The starting design is a nanobody that lays its three CDR loops across the helices and a neighbouring strand of its target, a DUF5659 domain-containing protein from a Thorarchaeota archaeon. Every structure and every verdict on binding here comes from computation, not experiment.

Target sequence: MESYKTSDIVLAAYLRLSGCQIIGIEKEGRQGTFVFASVDESLIRTFGLGNATVEPVAFHGAIRQLTTSVRLVDA

Starting nanobody: QVQLQESGGGLVQAGGSLRLSCAASGSSGRIFIAGWYRQAPGKQRELVAHSVDVVVINYADSVKGRFTISRDNAKNTVYLQMNSLKPEDTAVYYCNADLLSPTEPGDSYWGQGTQVTVSS

Predicted starting complex, target first:
């Protein structure tokens, strides 16, 4: 039930495309940290082992939208 | 074909309320970034509210405390609840949304706009 935070935008995009919901965005300088409601540990393990897969165009879009989201904080 | 369909605009007396809706359809994409904008005649389009997923990011100073952005993810719909309306809120209101899908390109879309007119 604990939230999961990451400032790794590659991991954040993977998690969001896998259906994890963002419930907060924290900004420190230019760095953004995404807060997820909950994350299945298997997703973190798969990513850490280098076994995560994504559709490339969808992934690029997710990266772009997450980058935009950080800019919107304090905009 | 992806569409954002706005509804809920109309004529209302000052002090009244309206709720705008913006529903996305036509793809597997789900609303991720959403915003409401408005443009009065002779003025520049201005931001009213933004949200990212369920996180409310910002409101324009002129609407804080009166307007609320929210969403219903099951319906792929974003709302703008407008209370204590003033004649200066009269404008065409536009929905903007970035959709996100694991299997299709994500992109940004605009609705057609809905007129809100607040009479004295």

Residues are numbered sequentially along each chain, not by an antibody scheme. In the binder's CDR1, F32 and I33 meet the target around Q65. In CDR2, D53 forms a salt bridge with target R16, while V54 and V55 lie along target Q21 to G24. In CDR3, D98, L99 and L100 also gather at target Q65.

What happens with V54F, which puts an aromatic ring where the binder's valine rests against target Q21 and I23? The mutant ranks far lower, and the model cannot place it on the target with confidence. That leaves no contacts to inspect, though the ring may be too bulky for this spot beside the strand.

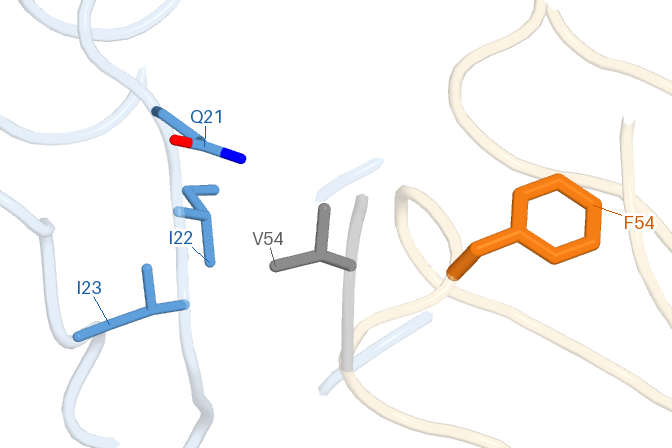
V54F beside target Q21, I22 and I23, with the old side chain in gray, the new one in orange and target residues in blue. Throughout, dashed lines are the polar contacts of just the one model drawn; the discussion ignores those that don't recur across predictions.

How does D98S+P102I+D107I fare? In the binder, D98 lies against target Q65, D107 grazes that same glutamine, and P102 just brushes target L17, E55 and A58. By the model, this mutant is much less likely to bind. No reliable pose emerges. Losing two charges and a rigid proline could reshape CDR3, but no single change can be blamed.

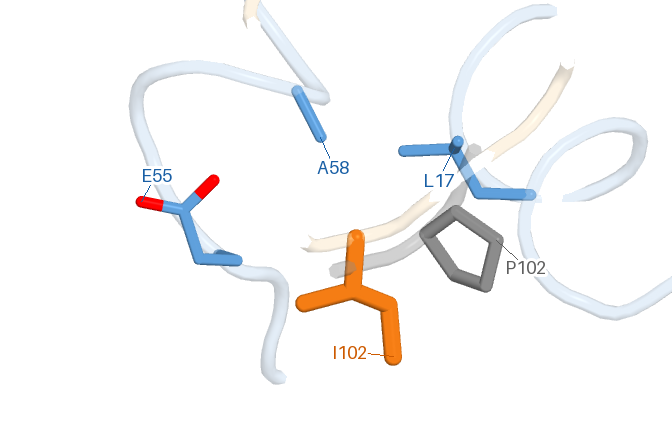
P102I with target L17, E55 and A58.

What about D98G alone, which removes the binder side chain lying against target Q65? It ranks higher and becomes the parent sequence. Glycine only skims Q65, while binder H50 gains a hydrogen bond and packing with target S69, and binder V52 moves from target I25 and S69 to I22. Glycine may leave Q65 more room, or spare the cost of partly burying a charge.

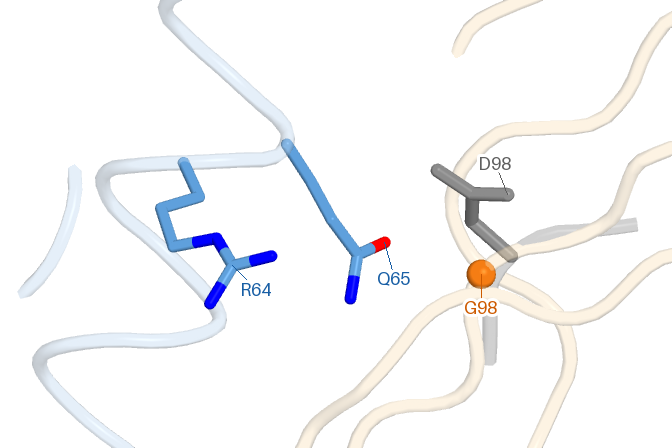
D98G with target R64 and Q65.

Where does I33L+G98R+P102A land? Binder I33 rests on target Q65, G98 hardly reaches it, and P102 lightly touches target L17, E55 and A58. This mutant ranks far lower. L33 contacts target Q65 and T68, with a backbone hydrogen bond to Q65, and A102 meets target E55. R98 presses on Q65 and brings its positive charge near target R64. Repulsion is a plausible cause, although the other changes may contribute.

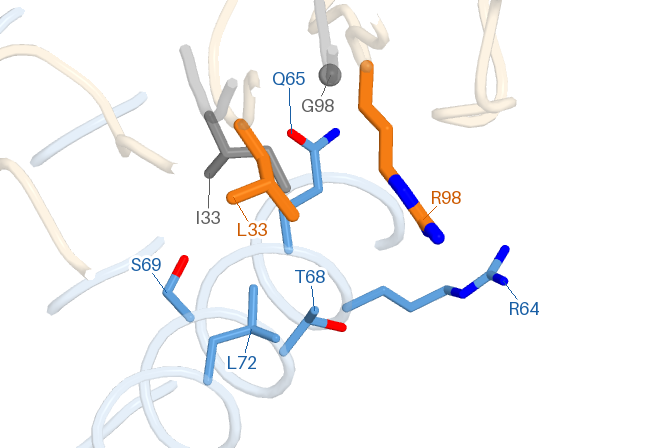
I33L+G98R with target R64, Q65, T68, S69 and L72.

Does R30S matter, given that this binder arginine has no lasting contact with the target? The mutant ranks about level, and the parent sequence is kept. Serine finds no steady partner either, which probably explains the result. Binder D61 comes near the like-charged target D74 without evident cost.

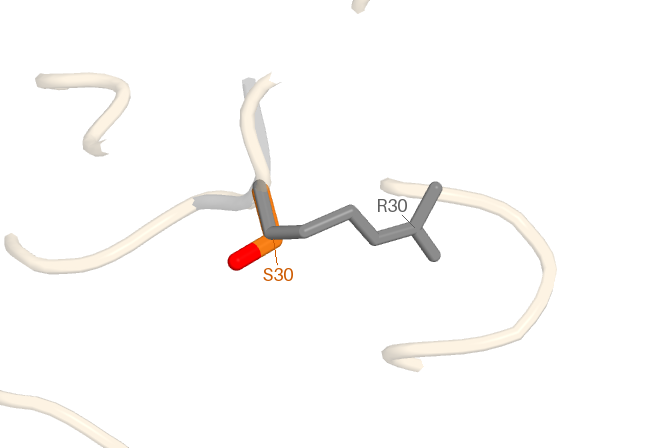
R30S, with no target residue near enough to be drawn.

What follows from F32D, which puts an acid in place of the binder ring lying among target R16, I22, Q65 and L66? Binding becomes much less likely, by the model. D32 makes a salt bridge with R16, but the ring's packing is gone, as is the hydrogen bond from binder D53 to the target I22 backbone. A charge pair apparently cannot replace a ring filling this partly nonpolar site.

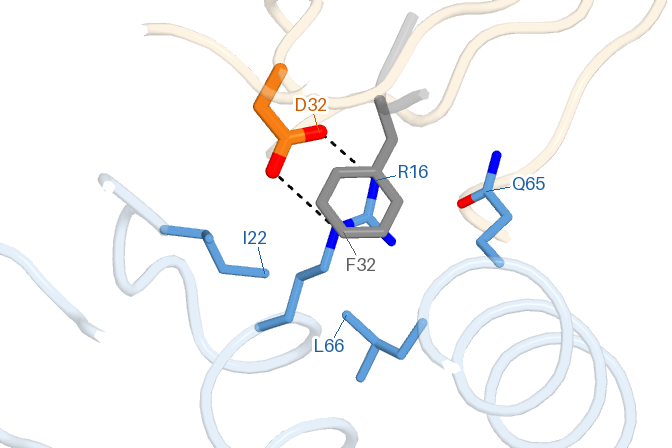
F32D among target R16, I22, Q65 and L66.

How does R30S+V54E compare, when neither binder residue steadily touches the target in the parent sequence? It ranks higher, and both changes are carried forward alongside D98G. E54 lies against target I23 and makes a backbone-to-backbone hydrogen bond with target I22. Binder S30 and the I31 backbone both hydrogen-bond to target R16, though binder H50 lets go of target S69. Since R30S alone was neutral, the gain probably comes from V54E or from the pairing, perhaps by seating the loops more closely.

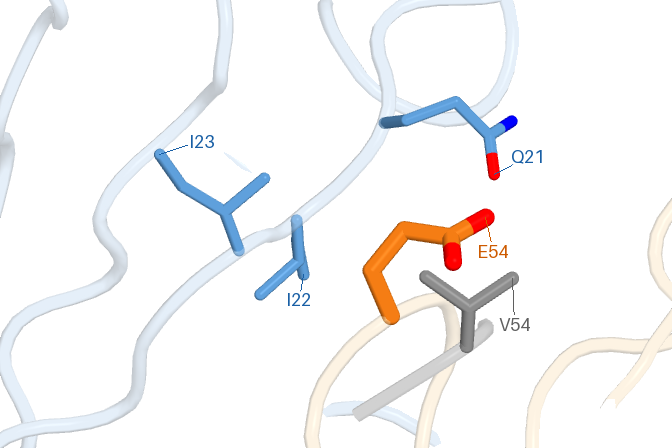
V54E with target Q21, I22 and I23.

What does D53M do? The binder's aspartate touches target R16 and I22, forming a salt bridge with the first and a hydrogen bond to the backbone of the second. The mutant ranks far lower, and its position on the target becomes uncertain. Methionine cannot reproduce those polar bonds, which suggests that they help anchor CDR2.

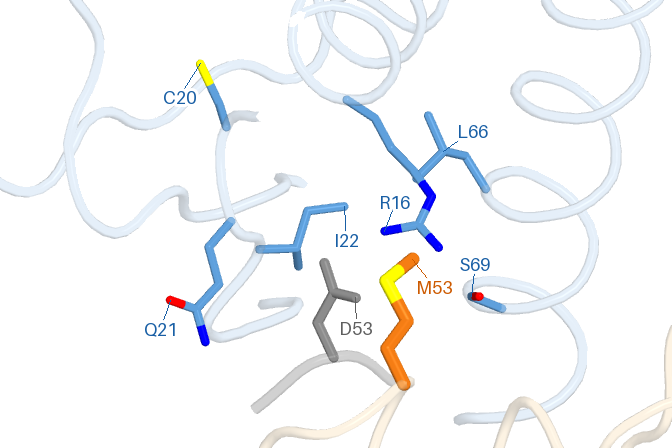
D53M with target R16, C20, Q21, I22, L66 and S69.

And E54S+V55I+P105D? Binder E54 engages target I22 and I23, V55 spans target I22 to G24, and P105 rests on target V57. The model finds this mutant more likely to bind, so it becomes the parent sequence. The pose shifts: I55 sits on target I23, while S54 and D105 have no steady partners. Binder H50 regains target S69 and binder I57 reaches target I25, as the CDR1 hydrogen bonds to target R16 disappear. The new seating may explain the gain, but none of the changes can be credited separately.

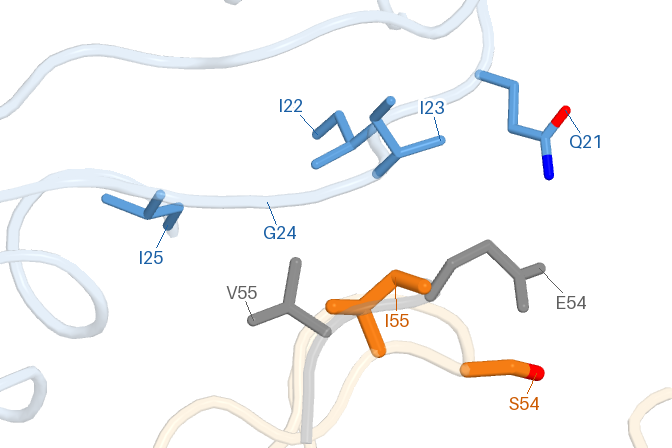
E54S+V55I along target Q21 to I25.

What is the effect of D53E+L100F+P102S? Binder D53 pairs with target R16, L100 covers target G61 and A62, and P102 leans on target E55. The result ranks far lower. E53 keeps the salt bridge, F100 contacts target R16, L17, A62 and Q65, and S102 only grazes the target. Meanwhile binder F32 loses R16 and binder H50 loses target S69. The larger side chains may displace their neighbours, though losing the proline could also matter.

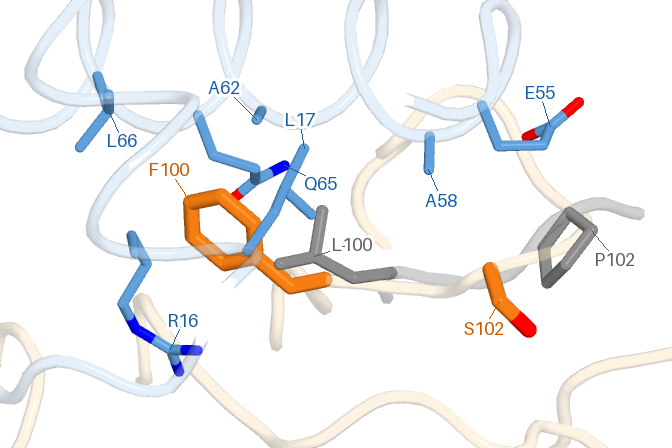
L100F+P102S with target R16, L17, E55, A58, A62, Q65 and L66.

How does the model judge S28I+I55V+G98D? Binder S28 has no regular contact, I55 sits on target I23, and G98 skims target Q65. It judges the mutant much less likely to bind. I28 stays unengaged, V55 touches target I23 and G24, and D98 lies against Q65 again. Binder L100 moves from target G61 and A62 to R16 and L17. Because D98G helped by itself, its reversal is the leading suspect.

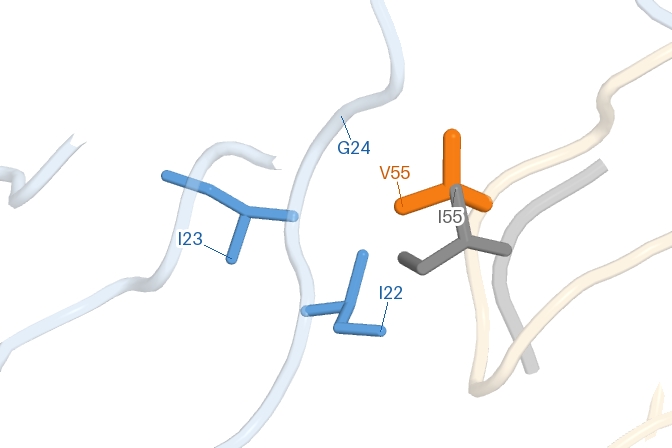
I55V with target I22, I23 and G24.

What comes of N58E+G98H, where binder N58 hydrogen-bonds to the backbone of target L72 and G98 scarcely meets target Q65? This pair ranks far below the parent sequence. In a shifted pose, H98 packs against Q65 and hydrogen-bonds to it, but E58 has no steady contact and binder H50 parts from target S69. Glutamate lacks asparagine's hydrogen-bond donor, and histidine takes up room that glycine leaves free, so either could be responsible.

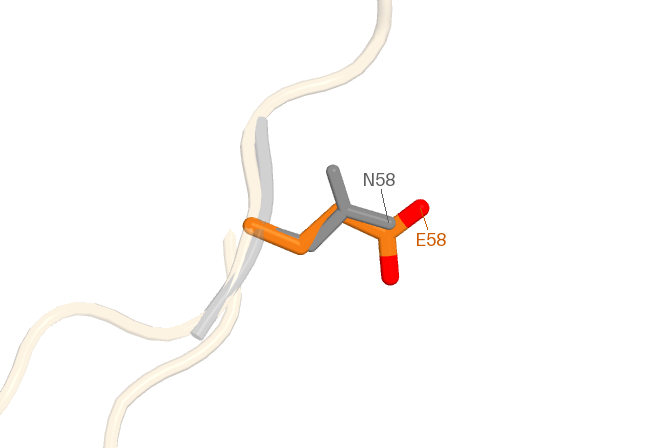
N58E, with the old binder laid onto the new pose and no target residue near enough to be drawn.

How do the conservative changes I33L+D53E compare? Binder I33 rests on target Q65 and T68, and D53 pairs with target R16. The mutant ranks lower. L33 adds target S69, and E53 keeps the salt bridge while packing against target R16 and I22. However, the pose shifts, separating binder F32 from R16 and binder H50 from S69. Side-chain shape and length seem to matter even when the chemistry is preserved.

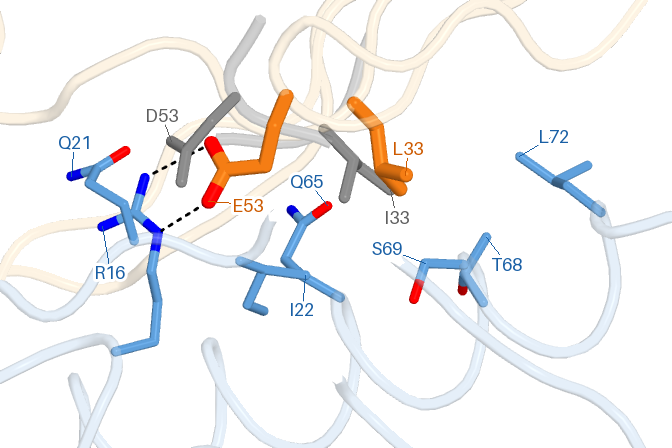
I33L+D53E with target R16, Q21, I22, Q65, T68, S69 and L72.

What about G98D+P102R, at the binder glycine that brushes target Q65 and the proline that leans on target E55? By the model, binding is far less likely. D98 contacts Q65, and R102 hydrogen-bonds to the backbone of target L17. The pose moves, with binder I33 leaving Q65 and binder H50 leaving target S69. This fits a cost for aspartate at position 98, although the arginine's share is unknown.

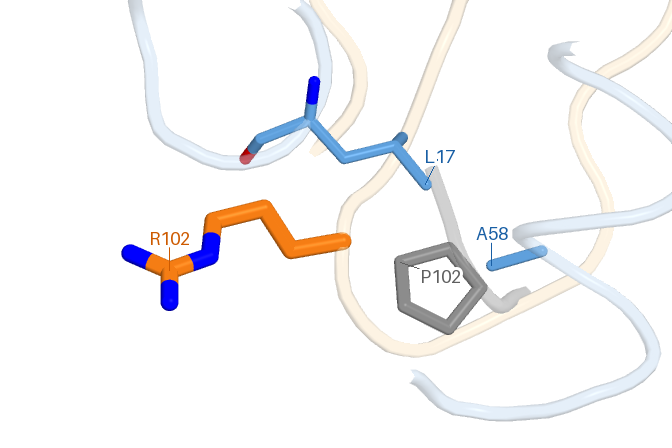
P102R with target L17 and A58, the old binder laid onto the new pose.

What if F32W enlarges the binder ring that sits among target R16, I22, Q65 and L66? The mutant ranks lower. Tryptophan keeps most of those neighbours but trades I22 for target A62. The backbone of binder L99 loses its hydrogen bond to Q65, and binder I33 loses target T68. The larger ring probably disturbs the fit around it.

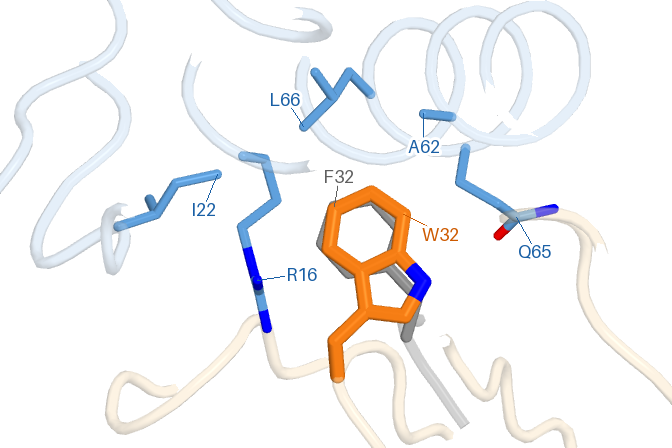
F32W among target R16, I22, A62, Q65 and L66.

How does I55R fare, placing a charge where the binder's isoleucine sits on target I23? It is less likely to bind, by the model. Arginine still touches I23, and binder D53 even regains its bond to the target I22 backbone, while binder I33 loses target T68. The contacts do not clearly explain the drop, but a compact nonpolar side chain may suit I23 better.

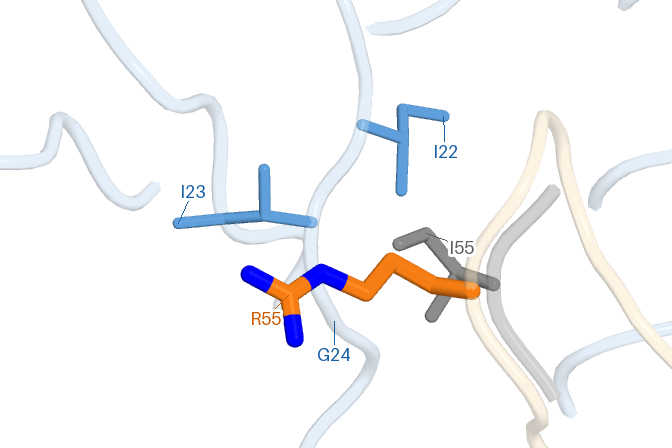
I55R with target I22, I23 and G24.

Where does S54G+I55V+G98D stand? Binder S54 has no steady partner, I55 rests on target I23, and G98 lightly meets target Q65. The mutant ranks far lower. G54 stays unengaged, V55 keeps I23, and D98 presses on Q65. Binder H50 loses target S69, and binder I57 loses target I25. Aspartate at position 98 is again a likely burden, possibly compounded by a more flexible CDR2.

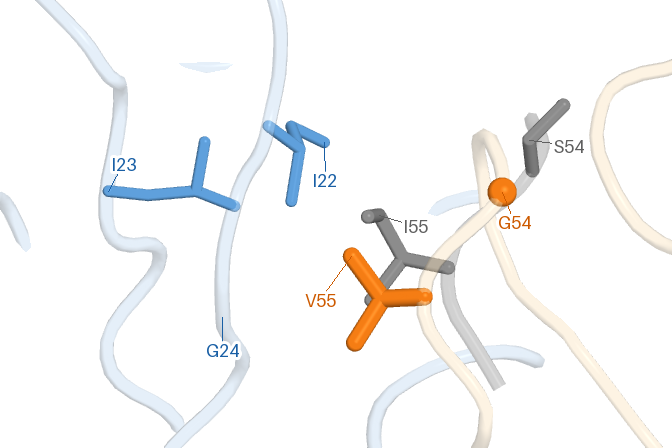
S54G+I55V with target I22, I23 and G24.

The best design overall is the parent sequence established by E54S+V55I+P105D. It differs from the start by R30S+V54S+V55I+D98G+P105D, ranks far higher than the start, and has a confidently predicted interface.

Final nanobody: QVQLQESGGGLVQAGGSLRLSCAASGSSGSIFIAGWYRQAPGKQRELVAHSVDSIVINYADSVKGRFTISRDNAKNTVYLQMNSLKPEDTAVYYCNAGLLSPTEDGDSYWGQGTQVTVSS

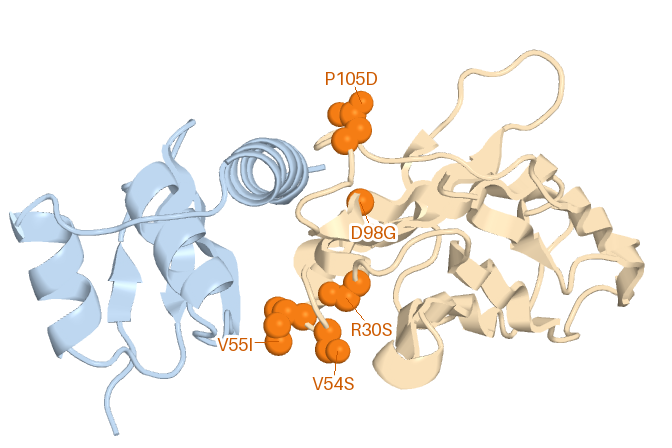
The whole final complex, with the target in pale blue, the binder in pale orange and side chains that differ from the start as orange spheres.

Against this target, the predictions favor a binder built around phenylalanine at position 32, filling the site between target R16, I22, Q65 and L66, and aspartate at 53, pairing with R16. An acid or a larger ring at 32 ranks lower, as do methionine at 53 and both mutants containing glutamate there. They also favor glycine at 98, which appears to leave room for target Q65 to hydrogen-bond with the backbones of binder L99 and G106. Every mutant that puts a side chain back at 98 ranks far lower, though each carries other changes too.

Around that core, the favored design uses aliphatic side chains: I33 on target Q65 and T68, I55 on target I23, I57 on target I25 and V73, and L100 on target G61 and A62. Binder P102 rests on target E55, binder N58 bonds to the target L72 backbone, and binder D107 pairs with target R64. The hydrogen bond from binder H50 to target S69 often accompanies a higher rank, although one improved mutant does without it.

The predictions argue against phenylalanine at binder position 54, arginine at 55 and, less certainly, a positive charge near target R64. They give little reward for a new salt bridge or hydrogen bond when the surrounding fit is lost in making it.